# A minibinder for a green algal adenylate kinase isoenzyme 6 homolog

The starting design was a 69-residue minibinder with three helices, modelled against the adenylate kinase isoenzyme 6 homolog from Chlorophyta.

Target sequence: MTDKGNVLITGTPGTGKTSLASILAEQTGYSHIEIGRFVKDHNLHDGWDADLECYILNEDKVCDFLEERMSKGGNIVDHHGCDFFPERWFDHVVVLQTENGILYNRLEQRGYKGRKLQENIECEIMHVIVEEARESYKEEILKVLKSDTVEDQDANVDVVLSLLGSSKAGNVNRSSPEKRQRF

Starting design: QSAREEMMEFFEYIMELVENGEESAEEKEERAIIRARHRIWRKYFGSGNGGDDDDDAFTAALLAALLAQ

The predicted pose of the binder on its target:
Amino acid sequence: MTDKGNVLITGTPGTGKTSLASILAEQTGYSHIEIGRFVKDHNLHDGWDADLECYILNEDKVCDFLEERMSKGGNIVDHHGCDFFPERWFDHVVVLQTENGILYNRLEQRGYKGRKLQENIECEIMHVIVEEARESYKEEILKVLKSDTVEDQDANVDVVLSLLGSSKAGNVNRSSPEKRQRF
Amino acid sequence: QSAREEMMEFFEYIMELVENGEESAEEKEERAIIRARHRIWRKYFGSGNGGDDDDDAFTAALLAALLAQ
Repeated sequence: MTDKGNVLITGTPGTGKTSLASILAEQTGYSHIEIGRFVKDHNLHDGWDADLECYILNEDKVCDFLEERMSKGGNIVDHHGCDFFPERWFDHVVVLQTENGILYNRLEQRGYKGRKLQENIECEIMHVIVEEARESYKEEILKVLKSDTVEDQDANVDVVLSLLGSSKAGNVNRSSPEKRQRF
Repeated sequence: QSAREEMMEFFEYIMELVENGEESAEEKEERAIIRARHRIWRKYFGSGNGGDDDDDAFTAALLAALLAQ
């Protein structure tokens, strides 16, 4: 029996997804699922493409592999995309956004350069991830949060902890705050 | 450098493209094309730990993603 839900934390690389997910996992006991690492560790891709010198993520394999874990609840999924996950997996979807200059500096410090740096900043400027989330998930489970500073991260932890403290996401009770029906 | 200046000019251009409300059909289409490019290429990843990838290999992967669209 489980009454724990699942949360997706998404956003452009450098917006603090993995850091937020890690802090939340430590405080809640939820499992932190970083999709990129999961794909590599479990070969959830179509193999090495020698011509392109890259791997191509296989979304169906990811979903098949994770289905049982997601049905049990208690997961925080961390990924820079969101359009291929079953909508039913998540009780809450969080999109982190970071001011363009701050994001640029963060990615540069992580060693991003050239075209890779440029494309990731373009992704944030163009609102690619938040628009993808709005197309993929119902507005009532979607939260867009600023992630520019340590203070923002601290506030975001509190916001997500509050969401996880709710008894459900898809059946929101609009009565008095903090009141939950225990029956 | 000139490449950095070109990059910053493009950032300014797309910031204006996103900030404009009801704009021409051409501007809406350009915004959609740029967004579609980014949604596709995020499915490709290299063997490195980010930031270390060869620009040529990254560009080839991005082009392949666009052509697969």

The binder's first two helices lay against the target's helical stretch around Glu119, Glu122, Ile125 and Met126. The loop after helix 2 ran alongside target Tyr55 and Leu57, while helix 3 reached target Leu52, Arg115 and Lys116. All structures and outcomes here were computed, and none was confirmed by experiment.

## Step 1: H38F, R42S, D53W, L62R

These swaps probably left the binder holding the target about as tightly in the prediction, so the start remained the working design. In helix 2, Phe38 traded histidine's hydrogen bonds to target Glu119 and Glu122 for packing on target His80 and Ile129. Ser42 lost the salt bridge to target Glu132, and neither Trp53 nor Arg62 found a steady partner. The pose shifted, and new packing may have offset the polar losses.

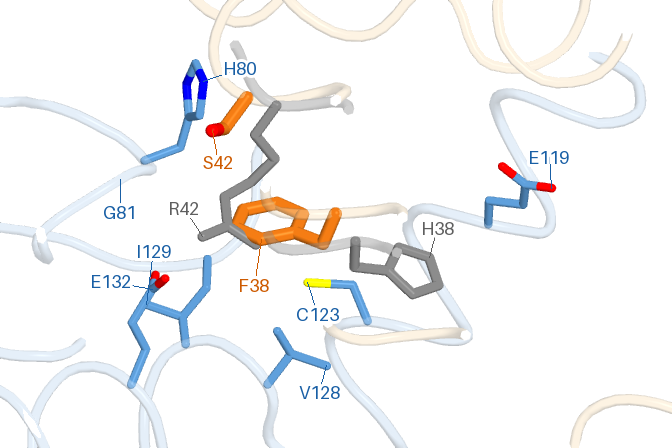
H38F and R42S near target His80, Glu119, Ile129 and Glu132, with old side chains gray, new ones orange and target residues blue. Each close-up shows one of several predicted models, with close polar atoms joined by dashes; the text goes by what most predictions agree on, which may be fewer bonds.

## Step 2: F10R, A60K

This variant's predicted affinity was higher, and it became the working design. In helix 3, Ala60 had only grazed target Leu52, whereas Lys60 packed against it and formed a salt bridge with target Glu53. Arg10, in helix 1, lost phenylalanine's packing on target Glu122. Lysine's reach and charge offered a plausible explanation, but the swaps came together and the pose moved.

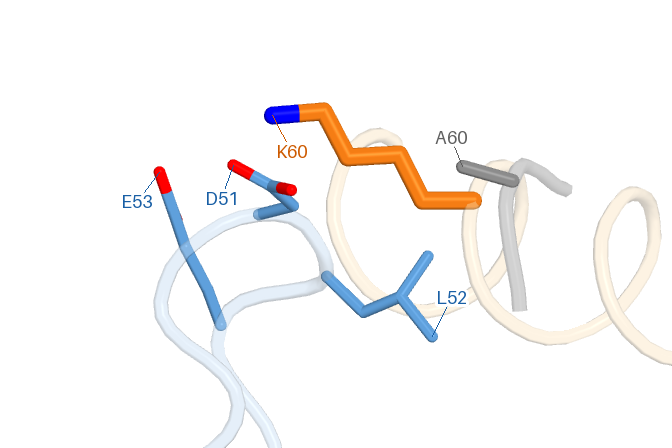
A60K beside target Asp51, Leu52 and Glu53.

## Step 3: R4K, R42P, D53L, F58R

Against the target, this form was predicted to perform worse than the working design and was dropped. Pro42 lost salt bridges to target Asp83 and Glu132, and proline may also have strained helix 2. Arg58 replaced aromatic packing on target Arg115, Lys116 and Glu119 with a salt bridge to the last of these. Lys4's hydrogen bond went to target Asn105 instead of Tyr104, and Leu53 met target Cys54.

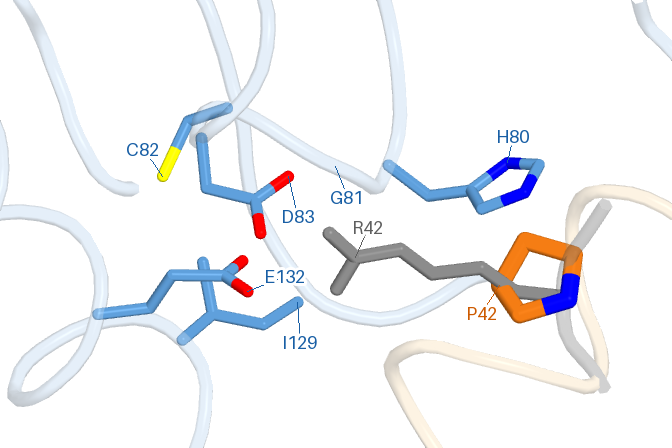
R42P near target His80, Asp83 and Glu132.

## Step 4: E12D, R31E, A64N

These swaps probably weakened modelled binding and were not kept. The shorter Asp12 lost the hydrogen bond to target Asn100, and polar Asn64 lost alanine's packing on target Leu52. Glu31 still touched target Met126, but its negative charge may have been unwelcome near target Glu131. The pose also shifted.

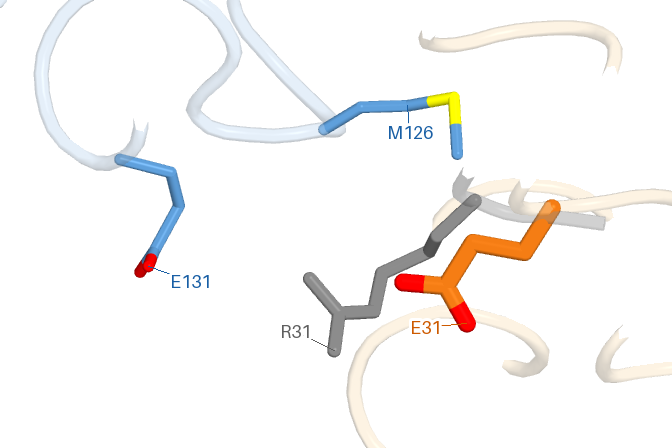
R31E beside target Met126 and Glu131.

## Step 5: E27F, D53A, A61V

This variant's predicted affinity was far higher, making it the new working design. Glu27 in helix 2 had lacked a steady partner, but Phe27 packed on target Met126. Val61 in helix 3 settled onto target Leu52, which alanine had only brushed. Ala53, like the aspartate before it, made little contact. Covering two hydrophobic target side chains likely helped, though binder Arg10 also gained a salt bridge to target Glu122.

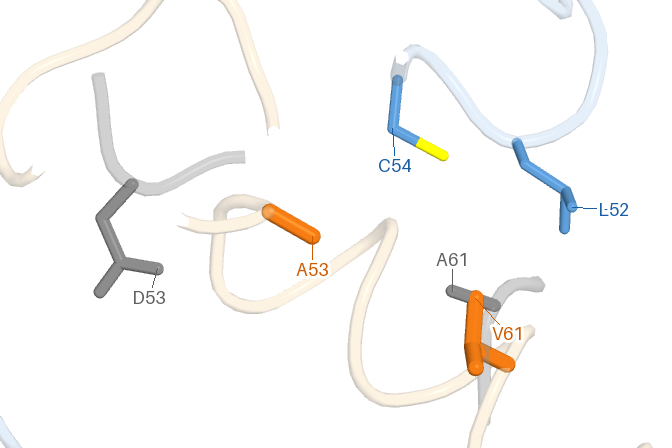
D53A and A61V near target Leu52 and Cys54, with the old binder laid onto the new pose.

## Step 6: R10Q, F11Y, Y44F

This form was predicted to perform on a par with the working design, which stayed. Gln10 lost the salt bridge to target Glu122. Phe11 had nestled among target Tyr104, Gln118, Ile121, Glu122 and Ile125, but Tyr11 retained only Ile125. New contacts from binder Met7 may have compensated. In the loop, Phe44 kept tyrosine's packing on target Leu52, Cys54 and Ile56, suggesting that the hydroxyl was dispensable.

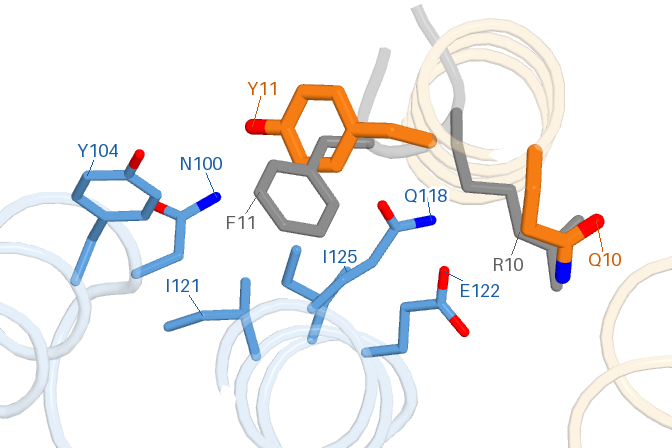
F11Y and R10Q near target Tyr104, Gln118, Ile121, Glu122 and Ile125.

## Step 7: R31N, R35K

This pair probably left computed binding about as tight and was not adopted. Asn31 gave up packing on target Met126 and exchanged a salt bridge to target Glu131 for a hydrogen bond. Lys35 preserved arginine's salt bridges to target Glu131 and Glu135, so either basic residue seemed to suit this acidic patch.

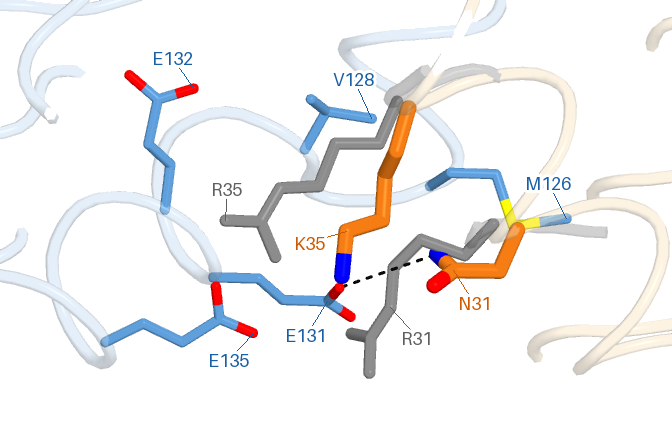
R35K and R31N near target Met126, Glu131 and Glu135.

## Step 8: I14K, R31H

The variant's predicted affinity was about the same, and the working design stood. In helix 1, Lys14 lost isoleucine's packing on target Ile125 but gained a salt bridge to target Glu122. His31 lost its salt bridge while packing on target Met126, Val128 and Glu131. The two trades may have balanced out.

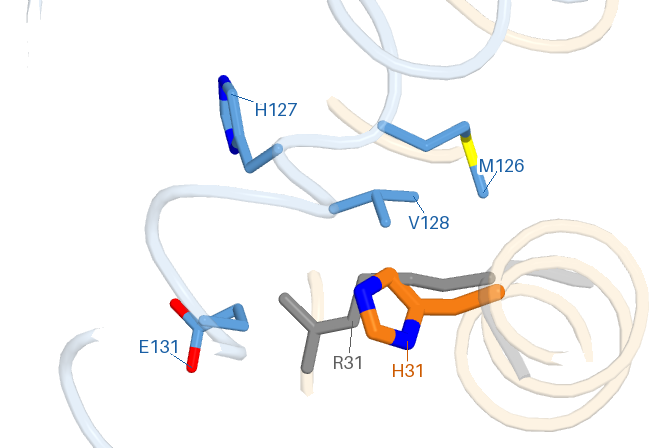
R31H beside target Met126, Val128 and Glu131.

## Step 9: R4Y, R42Q

In the prediction, this form performed on a par with the working design and did not replace it. Tyr4 merely brushed target Tyr104, losing arginine's hydrogen bond there and its salt bridge to target Glu108. Gln42 replaced salt bridges with hydrogen bonds to target Glu132 and the backbone of target His80. As with serine in step 1, a neutral polar residue appeared tolerable here.

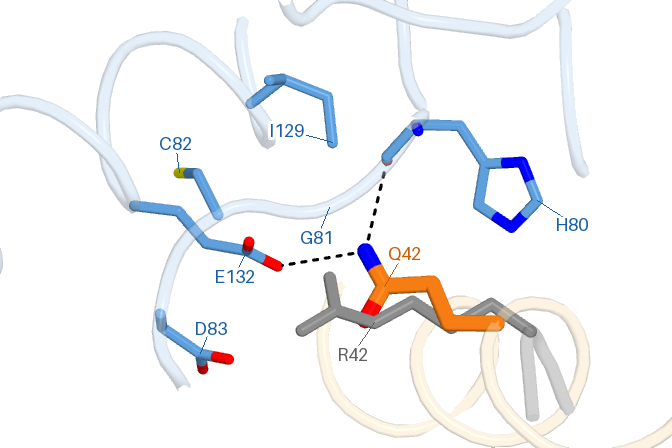
R42Q near target His80, Asp83 and Glu132.

## Step 10: R31F, H38V, R39Y, Y44I

These swaps probably left the binder far weaker in the model and were discarded. The variant could not be placed reliably, so its contacts were unknown. The swaps removed the charges that let Arg31 and Arg39 pair with target Glu131 and Asp83, along with His38's ring against target Cys123 and Tyr44's against target Leu52, Cys54 and Ile56. No single loss could be blamed.

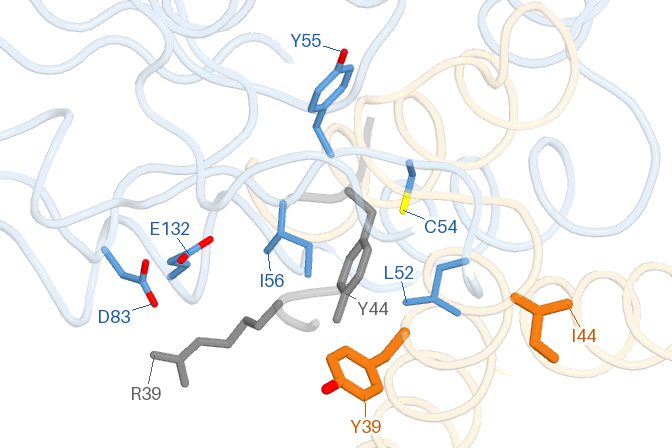
Y44I and R39Y near target Leu52, Cys54, Ile56 and Asp83, with the variant laid onto the earlier design's pose.

## Step 11: H38K, K43R, Y44F

Predicted affinity was about the same, leaving the working design unchanged. Lys38 kept histidine's packing on target Cys123, added target Ile129 and formed a salt bridge with target Glu132. Arg43 preserved the backbone-to-backbone hydrogen bond with target Leu57, which needs no particular side chain. Phe44 again packed as tyrosine had.

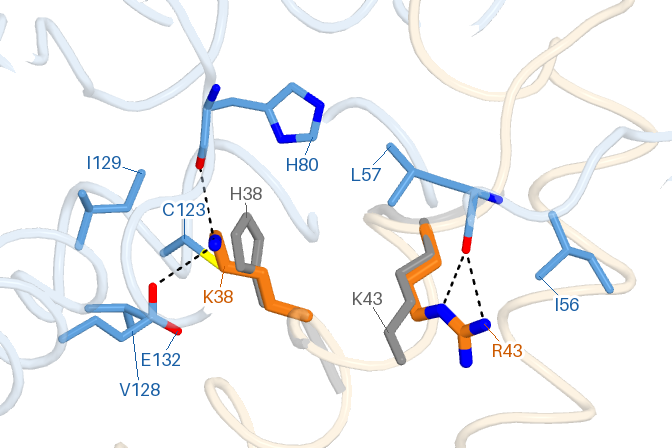
K43R and H38K near target Leu57, Cys123, Ile129 and Glu132.

## Step 12: F27L, R31D, R37L

Against the target, this form was predicted to perform far worse and was set aside. No dependable binding arrangement emerged. Leu27 removed the ring that had covered target Met126, Asp31 reversed the charge facing target Glu131, and Leu37 could not make arginine's salt bridges to target Glu119 and Glu122. A poorer charge match to this acidic face was one possible cause.

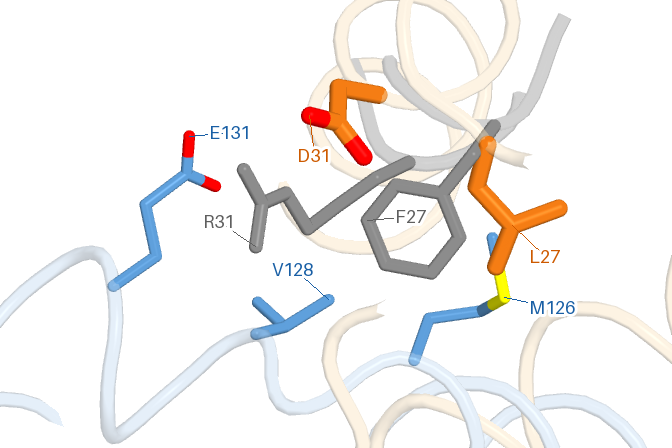
R31D and F27L near target Met126, Val128 and Glu131, with the variant laid onto the earlier design's pose.

## Step 13: E22V, R37K, F45M, A53I

These swaps probably tightened modelled binding, and all were carried into the working design. Val22 lost a hydrogen bond to target His127, and Lys37 kept the salt bridge to target Glu119 but not Glu122. Met45 left target Lys40 and His45 to pack on target Gly36, Val39 and Leu57, retaining the backbone pairing with target Tyr55. Ile53's backbone hydrogen-bonded to target Lys116, and binder Asp55 gained contacts with target Lys113 and Lys116. A better-seated loop may have outweighed the losses.

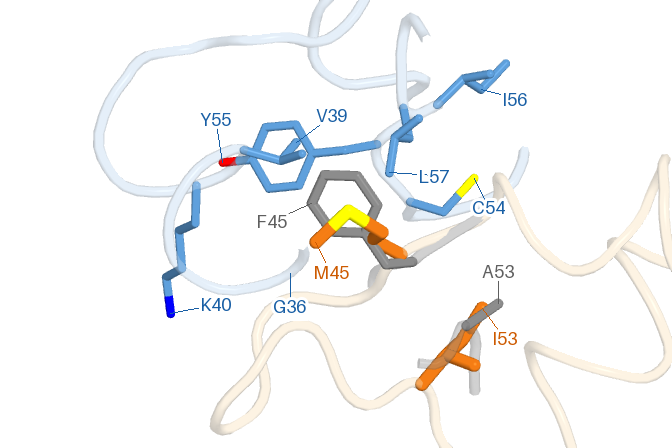
F45M and A53I with target Gly36, Val39, Lys40, Tyr55 and Leu57.

## Step 14: M15L, I53A

This variant's predicted affinity was lower, so it was not kept. The swapped residues' own contacts did not explain why: Leu15 still packed on target Ile125, and Ala53 kept the backbone hydrogen bond to target Lys116. Elsewhere, binder Ser47 lost its bond to target Lys40, and binder Asp55 lost the contacts gained in step 13. Isoleucine may have steadied the loop, but M15L could also have contributed.

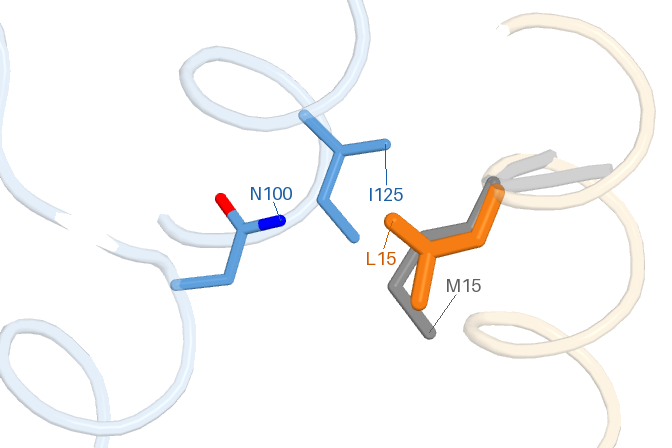
M15L near target Asn100 and Ile125.

## Step 15: R4S, R31A, R42W, K60E

This form was predicted to perform worse than the working design and was dropped. Ala31 lost the salt bridge to target Glu131 and most contact with target Met126. Trp42 packed on target His79, His80 and Phe84 but forfeited salt bridges to target Glu59, Asp83 and Glu132. Positions 4 and 60 had little contact before or after. All four swaps removed positive charge, which together may have cost attraction to the acidic surface.

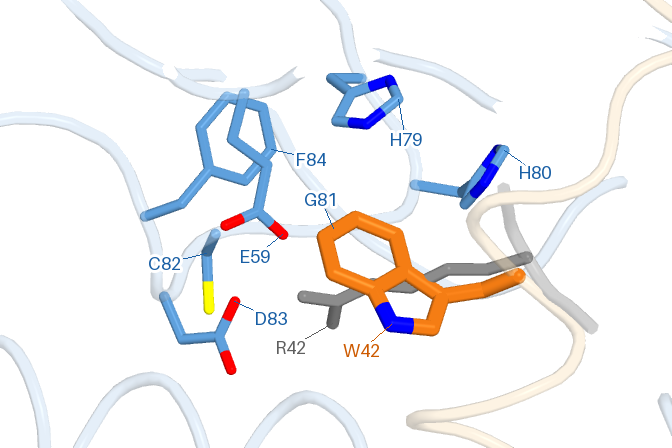
R42W among target Glu59, His79, His80, Asp83 and Phe84.

## What this target wants from a binder

The best design came from step 13 and carried F10R, E22V, E27F, R37K, F45M, D53I, A60K and A61V. It had a confidently modelled interface and was predicted to bind far better than the start.

Final design: QSAREEMMERFEYIMELVENGVESAEFKEERAIIRAKHRIWRKYMGSGNGGDIDDDAFTKVLLAALLAQ

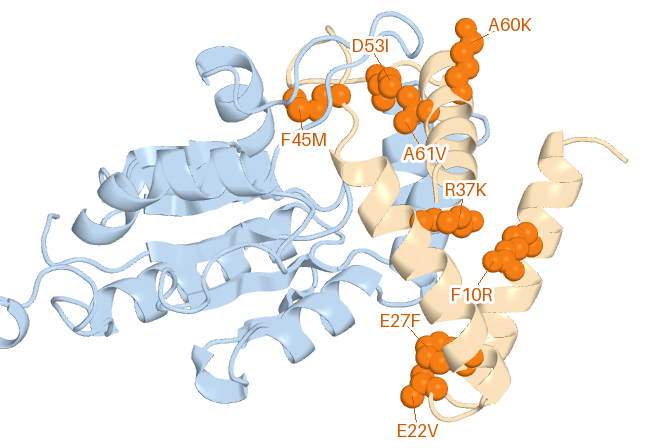
The whole final complex, with the target pale blue, the binder pale orange and side chains that differ from the start as orange spheres.

Because swaps always came in groups, preferences at single positions remained inferences. The predictions favored hydrophobic cover for target Ile125 and Met126, supplied by binder Phe11, Ile14, Met15, Phe27 and Ile34, and small hydrophobic residues on helix 3 facing target Leu52. In the loop, they favored an aromatic ring at binder position 44, methionine at 45 and isoleucine at 53, with the backbone paired to target Tyr55 and Leu57.

They also favored a basic helix 2, with binder positions 31, 35, 37, 39 and 42 facing target acids such as Asp83, Glu119, Glu131 and Glu132. Lysine served at 35 and 37, neutral polar residues were tolerated at 31 and 42, and position 38 accepted histidine, phenylalanine or lysine. The changes to avoid, judging by the weaker predictions, were an acid at 31, proline at 42, and stripping several positive charges from helix 2 at once.